# Side-chain changes in a minibinder against magnesium-dependent phosphatase-1

The target is magnesium-dependent phosphatase-1 from *Thermosphaera aggregans*.

Target sequence: MRVSKLCKVLFIDLDGTLWDHKDVSQMKPPFKKIGEGMIIDSIGTTLKINETLLEILKTIKDEGVLLSTLSWNNPDIALQALEELGLRNFFHYHAIEYHPRKDLMAEKALTFFKERYNCEEFEIAYIDDRDIHLNDLRKKYPETCFIMAWRDFSSISEGVEKVKKCFTKAFP

Starting binder sequence: QESAREKRELAVLDKWEKPFDYAEKHPGPDGFKPVYKKFDHHGGHHFHHLDFLKELKKSFKEYKKAIKKEMQ

The predicted pose of the binder on its target:
């Protein structure tokens, strides 16, 4: 069995991107599911998934793109929220660390992908509601394709098209 | 509350200033140990880690500036 030497990777921010809450690290576990794509913490604060983005990600994953979170966050709290939403195993890797250097987190994710999927080269896309980490990421990965959540797409089909345009090589 | 995230991020970055202040007062690689331990990625020599920590300190100043701009 042979894995492709070129891998496509999409990094996805959490707060304000995958979900509406702006800082899940301030929520108080345990979480409980209270509806489709919605959870509540122990003190009554709710968090709702960006359903359009999730559908984009499902389509993109089905086309063979590796998905990783990429988040300045408390990994224990963020992973518990993902677990309760049923999304922990949806991603191929979780790059969640409590510091601003997303380029360092991405490096770990790419190292994991090299080892797990025999990737040798990468095409990288990145979705975030903010661009404050983009410069550091592009210093290390200059061809990083950036899509700003809430601004750069408004429908599932538009989002899928924009993500696919980030990748120059044919899908397998 | 859009500014709440930015305020907490600035507070985290301000807490990082204490290890950098300590490092400036204690020259040598051990002065950077508190900051390095939080960003340790395994396998570097101390000399390589000092260059990394200098870049990290500069990066924190840039993040604080960007976050403050978002709050305006």
């Amino acid at each position: 069995m042979r894995v492709s030497k070129l891998c496509k990777v999409l990094f996805i921010d959490l707060d304000g991107t995958l979900w509406d809450h702006k800082d899940v690290s301030q929520m108080k576990p345990p979480f409980k599911k209270i509806g489709e794509g919605m959870i509540i913490d122990s003190i009554g604060t709710t968090l709702k998934i960006n359903e359009t983005l999730l559908e984009i990600l499902k389509t993109i994953k089905d086309e063979g793109v590796l998905l990783s979170t990429l988040s300045w966050n408390n990994p224990d709290i963020a992973l518990q929220a993902l677990e309760e939403l049923g999304l922990r195993n949806f991603f191929h890797y979780h790059a969640i660390e409590y510091h601003p250097r997303k380029d360092l987190m991405a490096e770990k994710a790419l190292t994991f992908f090299k080892e797990r999927y025999n990737c040798e080269e990468f095409e990288i896309a990145y979705i975030d509601d903010r661009d404050i980490h983009l410069n550091d990421l592009r210093k290390k990965y200059p061809e990083t394709c950036f899509i700003m959540a809430w601004r750069d797409f408004s429908s599932i089909s538009e989002g899928v098209e924009k993500v696919k345009k980030c990748f120059t090589k044919a899908f397998p | 509350q859009e500014s709440a995230r930015e305020k907490r991020e600035l507070a985290v970055l301000d807490k990082w200033e204490k290890p950098f202040d300590y490092a400036e007062k204690h020259p040598g690689p051990d002065g950077f140990k508190p900051v390095y331990k939080k960003f340790d990625h395994h396998g570097g020599h101390h000399f390589h880690h000092l260059d990394f920590l200098k870049e990290l300190k500069k990066s924190f100043k840039e993040y604080k500036k960007a976050i403050k701009k978002e709050m305006q």

Every structure and every effect on binding described here is predicted by computation, not measured.

## Trial 1: V35I/L56Y/Y63F

Binder Val35, in helix 2, has no consistent target contact, and Leu56, in helix 3, grazes target Arg101. Binder Tyr63, also in helix 3, lies against target Pro100, Ile132, His133 and Asp136, and hydrogen-bonds to the last two and to the Pro100 backbone.

The variant ranks lower than the starting design, which remains the parent. Its position on the target is uncertain. Phenylalanine lacks tyrosine's hydrogen-bonding hydroxyl, but the added bulk at positions 35 and 56 could equally be responsible.

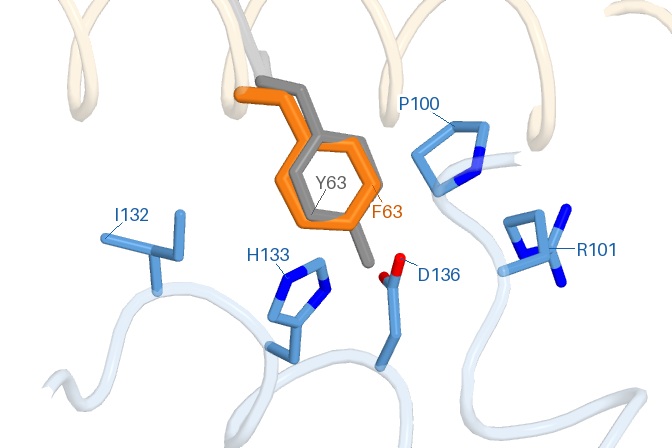
Y63F beside target Pro100, Arg101, Ile132, His133 and Asp136, with the old side chain gray, the new one orange and target residues blue. Each close-up shows one of several predicted models, with close polar atoms joined by dashes; the text follows the consensus of the predictions, so the two can differ.

## Trial 2: Y63I

This change alone replaces binder Tyr63, whose ring and hydroxyl engage target Pro100, Ile132, His133 and Asp136, with a shorter aliphatic residue.

It is predicted to improve binding, and the variant becomes the parent. Ile63 keeps only the contact with target Pro100, but other helix 3 residues gain partners: binder Ser59 meets target Arg101, binder Glu62 forms a salt bridge with target Lys139, and binder Ile67 reaches target Ile132. The tyrosine's hydrogen bonds are thus dispensable, and a compact nonpolar side chain may let the helix seat better.

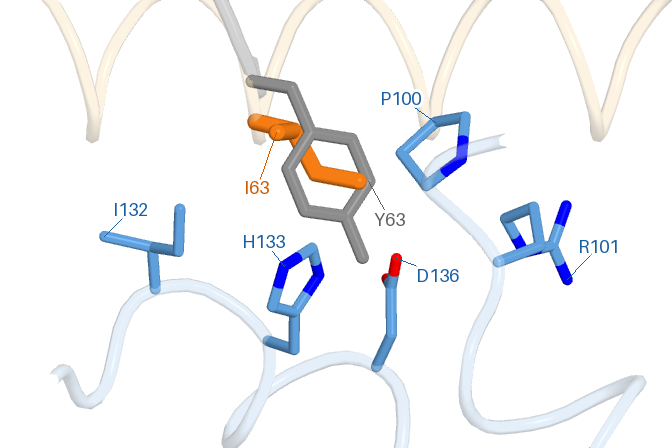
Y63I with target Pro100, Arg101, Ile132, His133 and Asp136.

## Trial 3: E55W

Binder Glu55, in helix 3, forms a salt bridge with target Arg101 in the parent. Here it becomes a large aromatic residue.

The variant ranks far lower and is discarded. No reliable complex is predicted. Although tryptophan can stack against arginine, that probably does not compensate for the lost charge pairing.

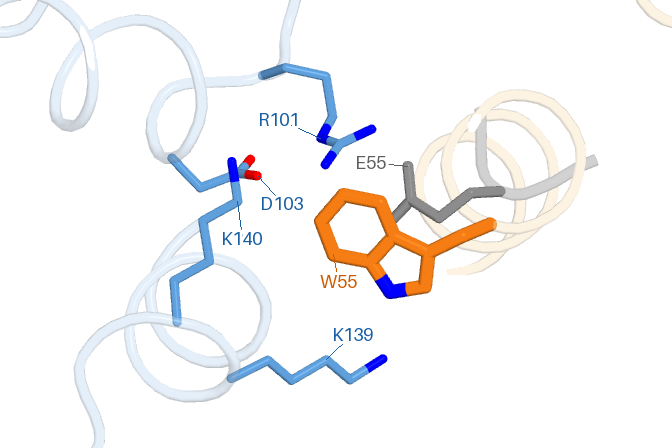
E55W with target Arg101, Asp103, Lys139 and Lys140.

## Trial 4: R8S/E62H/E70R

All three original binder residues form salt bridges: Arg8 in helix 1 with target Asp23, and Glu62 and Glu70 in helix 3 with target Lys139 and Arg130, respectively. The glutamates also lie near target acids, Asp136 and Asp131.

Together the changes are predicted to impair binding severely, so the parent stays. The binder cannot be placed with confidence. Losing these ion pairs and setting an arginine opposite target Arg130 are plausible causes, though their shares cannot be separated.

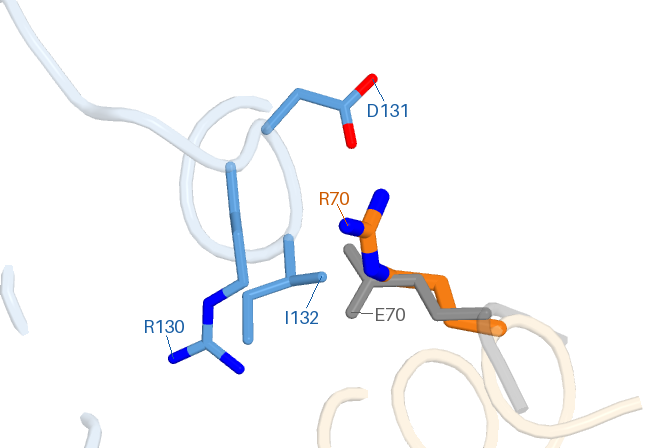
E70R with target Arg130, Asp131 and Ile132.

## Trial 5: E55Q/F60L/E70Q

These changes all fall in binder helix 3. Glu55 and Glu70 pair with target Arg101 and Arg130, while Phe60 rests against target Pro100.

This combination ranks lower and is not kept. Its binding mode is unresolved. Glutamine retains the shape of glutamate without its charge, and leucine offers proline no aromatic face, so either weaker electrostatics or poorer packing could explain the decline.

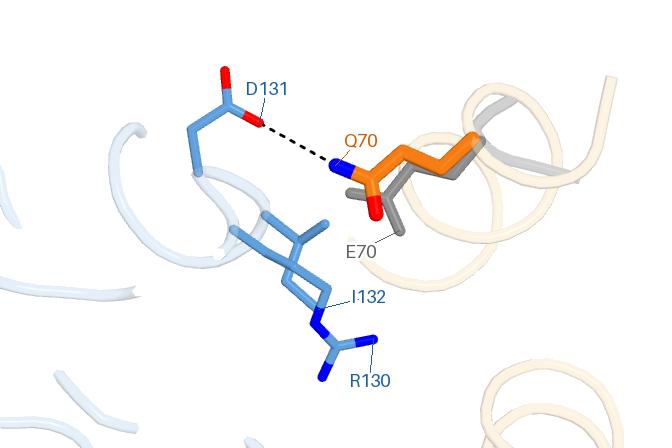
E70Q with target Arg130, Asp131 and Ile132.

## Trial 6: L56I

Binder Leu56 makes only a glancing contact with target Arg101. Isoleucine has the same size but branches closer to the backbone.

Predicted binding is greatly impaired, and leucine is retained. The variant yields no dependable complex. So light a contact does not explain the loss; the shape of leucine may instead matter for how helix 3 fits against the rest of the binder.

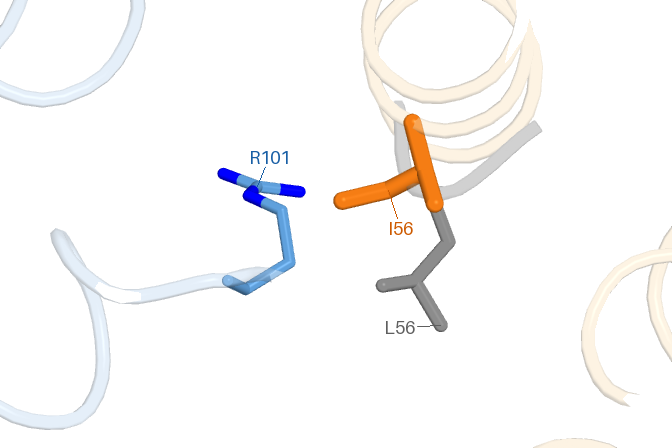
L56I beside target Arg101.

## Trial 7: R5D

Binder Arg5, in helix 1, forms a salt bridge with target Asp129. It also lies against target Lys22 and Arg130 despite sharing their positive charge.

With this charge reversed, the design ranks far lower, and the parent is unchanged. Its docking is uncertain. Aspartate might seem suited to the two basic neighbors, but it probably lacks the length to lie along them and could be repelled by target Asp129.

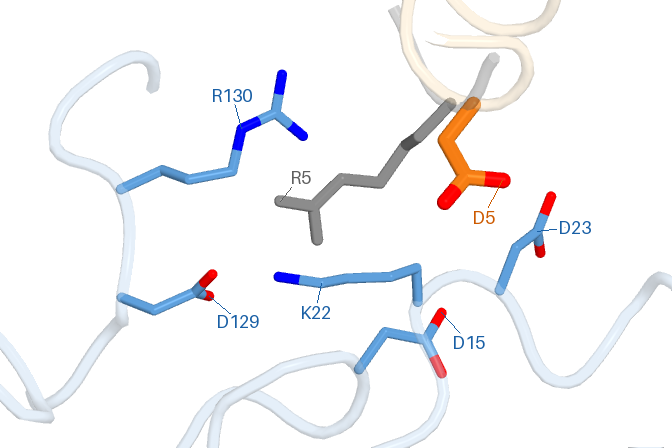
R5D with target Asp15, Lys22, Asp23, Asp129 and Arg130.

## Trial 8: F39R

Binder Phe39, in helix 2, sits against His99 in a target loop. The change exchanges its ring for a flexible, positively charged side chain.

The result ranks far below the parent and is dropped. No convincing placement emerges. The site probably prefers a nonpolar residue, and positive charge may be unwelcome against a loop that also carries target Arg101.

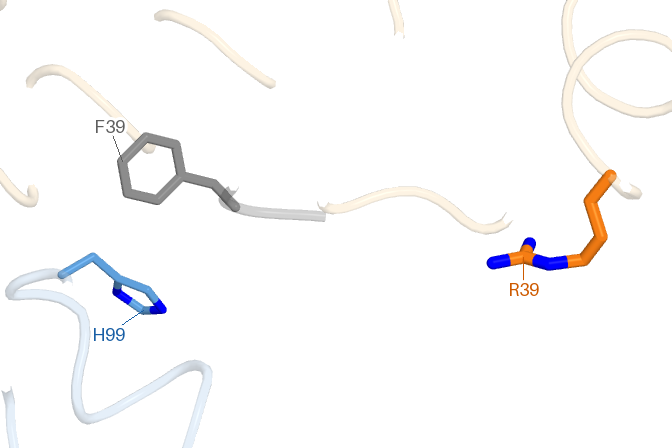
F39R beside target His99, with the variant laid onto the parent's pose.

## Trial 9: E55Y

Tyrosine takes the place of binder Glu55, the salt-bridge partner of target Arg101.

The change is predicted to impair binding sharply and is not carried forward. The modelled complex is unreliable. As with tryptophan, an aromatic ring appears to be a poor substitute for the carboxylate, even when it bears a hydroxyl.

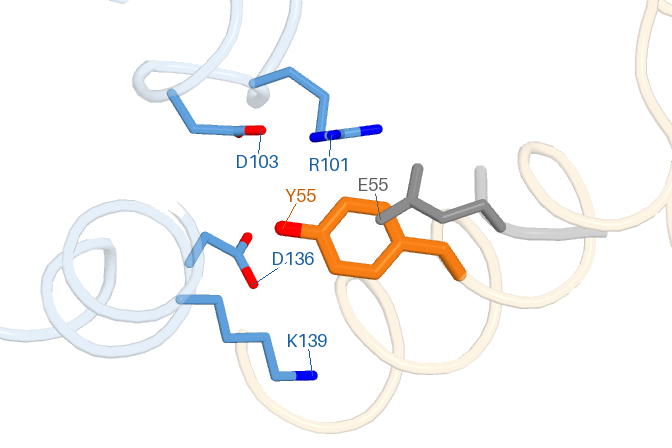
E55Y with target Arg101, Asp103, Asp136 and Lys139.

## Trial 10: F60Q

Binder Phe60 lies against target Pro100, next to binder Ile63. Glutamine introduces a polar amide at this position.

The variant ranks far lower, so phenylalanine stays. The prediction gives no trustworthy view of the new contacts. Proline rings pack well against aromatic faces, and glutamine likely provides too little nonpolar surface and may also loosen the binder's own packing.

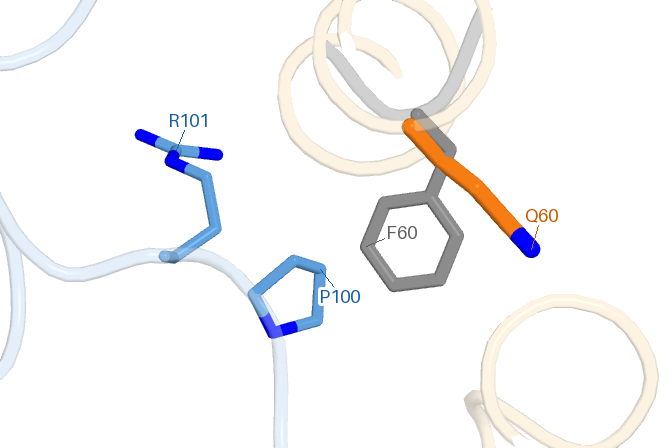
F60Q with target Pro100 and Arg101.

## Trial 11: E6F/E55V/A66V

Binder Glu6, in helix 1, brushes target Arg130. In binder helix 3, Glu55 pairs with target Arg101 and Ala66 touches target Ile132.

A large impairment of binding is predicted, and none of the changes is kept. The binder's orientation is poorly defined. Removing two acids near target arginines could be costly, as could crowding target Ile132 with valine, but the trial isolates neither effect.

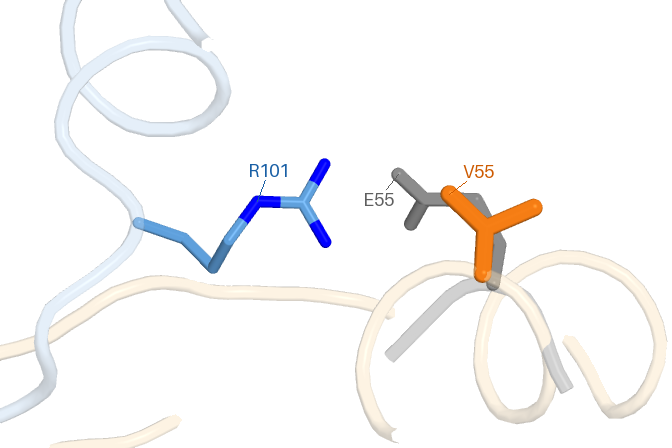
E55V beside target Arg101, with the variant laid onto the parent's pose.

## Trial 12: R8Y/E55D/I63T

Binder Arg8 and Glu55 form salt bridges with target Asp23 and Arg101, respectively. Binder Ile63 makes a nonpolar contact with target Pro100.

The parent ranks far higher than this variant and is retained. No bound arrangement is well supported. Tyrosine cannot form the ion pair with target Asp23, threonine brings polarity to target Pro100, and aspartate keeps the charge at position 55 with less reach. Any of these might contribute.

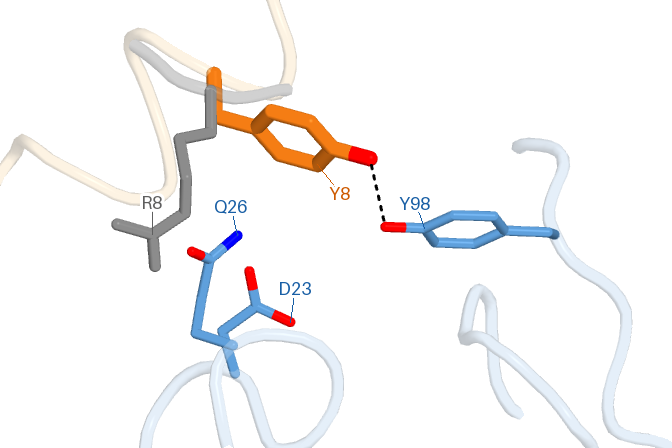
R8Y with target Asp23, Gln26 and Tyr98.

## Trial 13: W16F

Binder Trp16, in helix 1, has no persistent contact with the target. Phenylalanine keeps the position aromatic while reducing its size.

The variant ranks higher and becomes the parent, now carrying W16F/Y63I. Phe16 lightly touches target His99, and binder Glu55 comes near the similarly charged target Asp136. These contacts explain little of the gain, although the smaller ring may fit more easily beside the target loop.

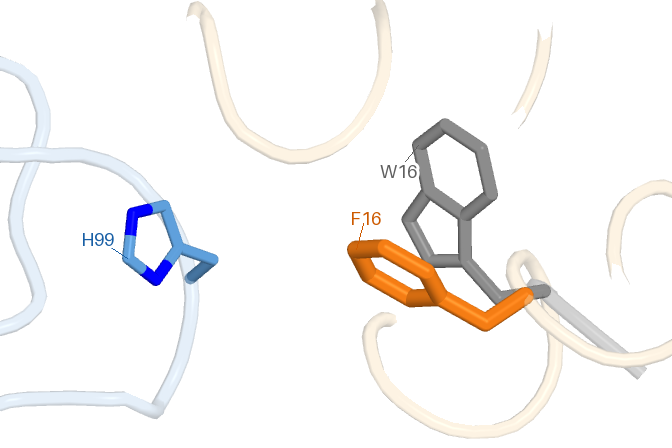
W16F beside target His99.

## Trial 14: H41M

Binder His41, in the loop after helix 2, is only in marginal contact with target Lys108. Methionine is more flexible and less polar.

Binding is predicted to improve, and H41M joins the parent. Met41 grazes target Leu104 instead. A nonpolar side chain plausibly suits that leucine, but the contact is too slight to establish the reason.

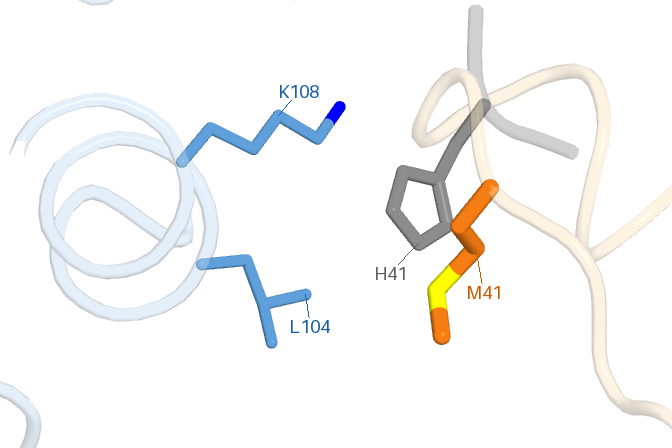
H41M with target Leu104 and Lys108.

## Trial 15: L13V/P19I/E55D

In binder helix 1, Leu13 lies against target Trp72 and Pro100, while Pro19 makes no regular target contact. Binder Glu55 only skims target Arg101 in this parent.

The design ranks higher, and all three changes pass to the new parent. Asp55 forms a salt bridge with target Arg101, Val13 keeps just a light contact with target Trp72, and Ile19 has no lasting target partner. Binder Ser59 gains a hydrogen bond to target Arg101, and binder Ile63 reaches target Ile132. Binder Arg5 trades its salt bridge with target Asp129 for a hydrogen bond to the target's Lys22 backbone. Binder Arg8 packs less against target Asp23, and binder Asp40 moves away from target Glu97.

Better pairing with target Arg101 may help, as may removing a proline from a helix. Neither is isolated, and E55D also appears in the much lower-ranked variant of trial 12.

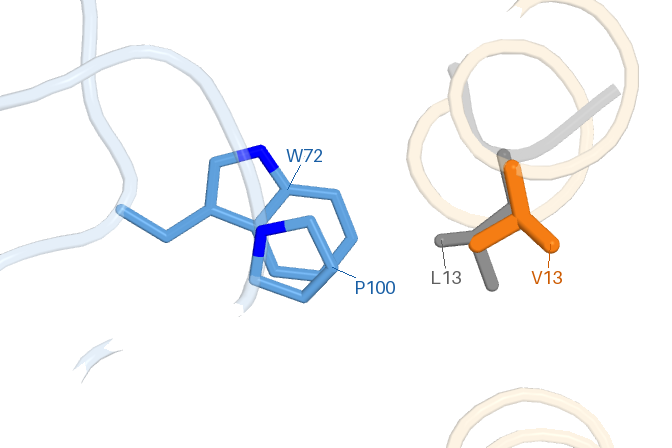
L13V with target Trp72 and Pro100.

## Trial 16: F39R

Arginine is tried again at binder position 39. In the present parent, Phe39 contacts target His99, Arg101 and Leu104, and its backbone hydrogen-bonds to target Lys108.

The variant ranks far lower and is set aside. Arg39 holds no stable target contact. Binder Asp55 and Leu56 lose their interactions with target Arg101, and binder Phe52 leaves target Leu104, although binder Ser59 gains a hydrogen bond to target Asp136. A positive charge probably fits badly in this partly nonpolar patch flanked by basic residues.

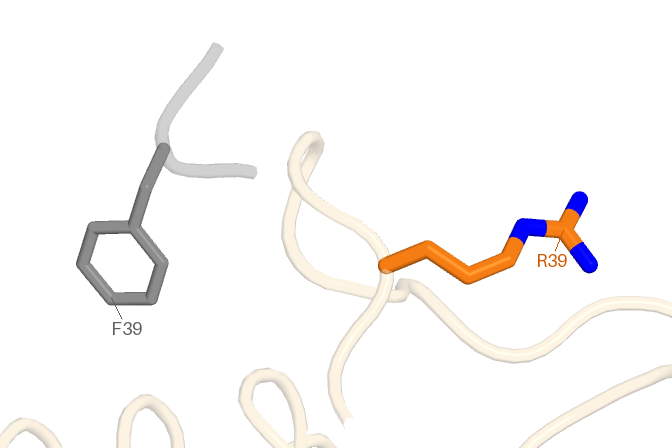
F39R with the old binder laid onto the new pose, where no target residue is close enough to be drawn.

## Trial 17: F39L

Leucine, smaller but still nonpolar, replaces binder Phe39 at its site among target His99, Arg101, Leu104 and Lys108.

Predicted binding is essentially unchanged, and the parent keeps phenylalanine. Leu39 contacts target His99 and Leu104, and its backbone hydrogen-bonds to His99. Binder Ser59 switches its hydrogen bond from target Arg101 to Asp136, and binder Asp40 approaches target Glu97. Binder Phe52 and Ile63 lose contact with target Leu104 and Ile132, respectively. Taken with the arginine trials, this suggests that hydrophobicity matters more here than aromaticity.

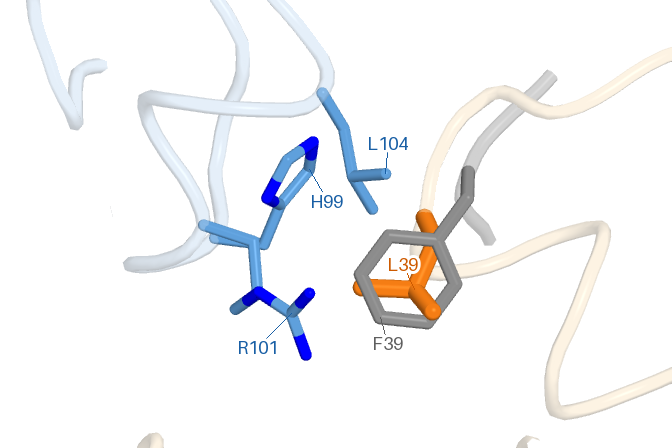
F39L with target His99, Arg101 and Leu104.

## Trial 18: D55P

Binder Asp55 forms a salt bridge with target Arg101. Proline has neither a charge nor a backbone amide hydrogen.

This change is predicted to impair binding greatly, and aspartate remains. Pro55 hardly reaches target Arg101, and binder Leu56 and Phe52 lose their contacts with target Arg101 and Leu104. Gains elsewhere, including salt bridges from binder Arg5 to target Asp129 and from binder Asp40 to target Lys108, do not compensate. The lost ion pair and a distorted helix 3 are both likely contributors.

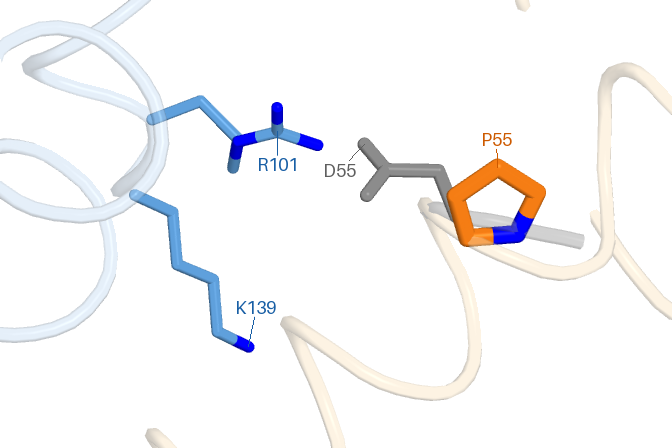
D55P with target Arg101 and Lys139.

## The final design

The best design is the variant from trial 15, which carries L13V/W16F/P19I/H41M/E55D/Y63I relative to the start. It ranks far higher than the starting design, and its interface is predicted with confidence.

Final binder sequence: QESAREKRELAVVDKFEKIFDYAEKHPGPDGFKPVYKKFDMHGGHHFHHLDFLKDLKKSFKEIKKAIKKEMQ

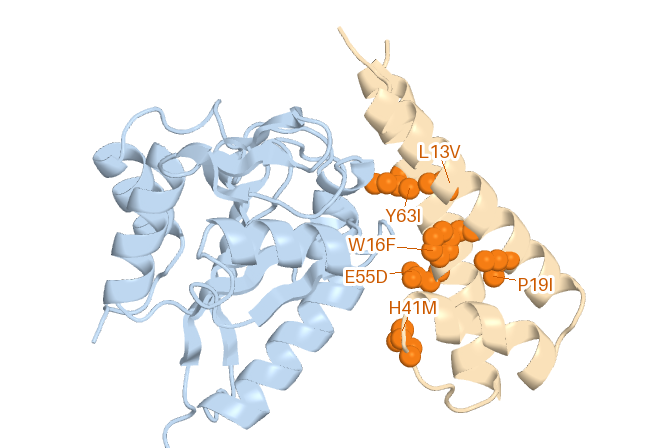
The final complex, with the target pale blue, the binder pale orange and side chains that differ from the start shown as orange spheres.

## What the predictions favor against this target

The predictions favor nonpolar side chains around the target loop from Tyr98 to Arg101 and the neighboring Trp72, Leu104 and Ile132. Binder Phe60 and Ile63 cover target Pro100, with compact isoleucine preferred to tyrosine at 63. Binder position 39 suits phenylalanine or leucine against target His99 and Leu104, and position 56 prefers leucine to isoleucine beside target Arg101. Phenylalanine is favored over tryptophan at binder position 16, and methionine over histidine at 41. Binder Val12 and Ile67 against target Trp72, Phe52 against target Leu104, and Ala66 against target Ile132 complete this surface, though none is tested alone.

Among the polar contacts, the predictions favor an acid at binder position 55 for target Arg101, which also hydrogen-bonds to binder Ser59. At binder position 5, the long arginine alongside target Lys22 and Arg130 is preferred to aspartate. The final model also pairs binder Arg8 with target Asp23, and binder Glu9 and Glu70 with target Arg130, but their individual contributions are untested.

The single changes that the predictions disfavor are an aromatic residue or proline at binder position 55, aspartate at 5, arginine at 39, isoleucine at 56 and glutamine at 60.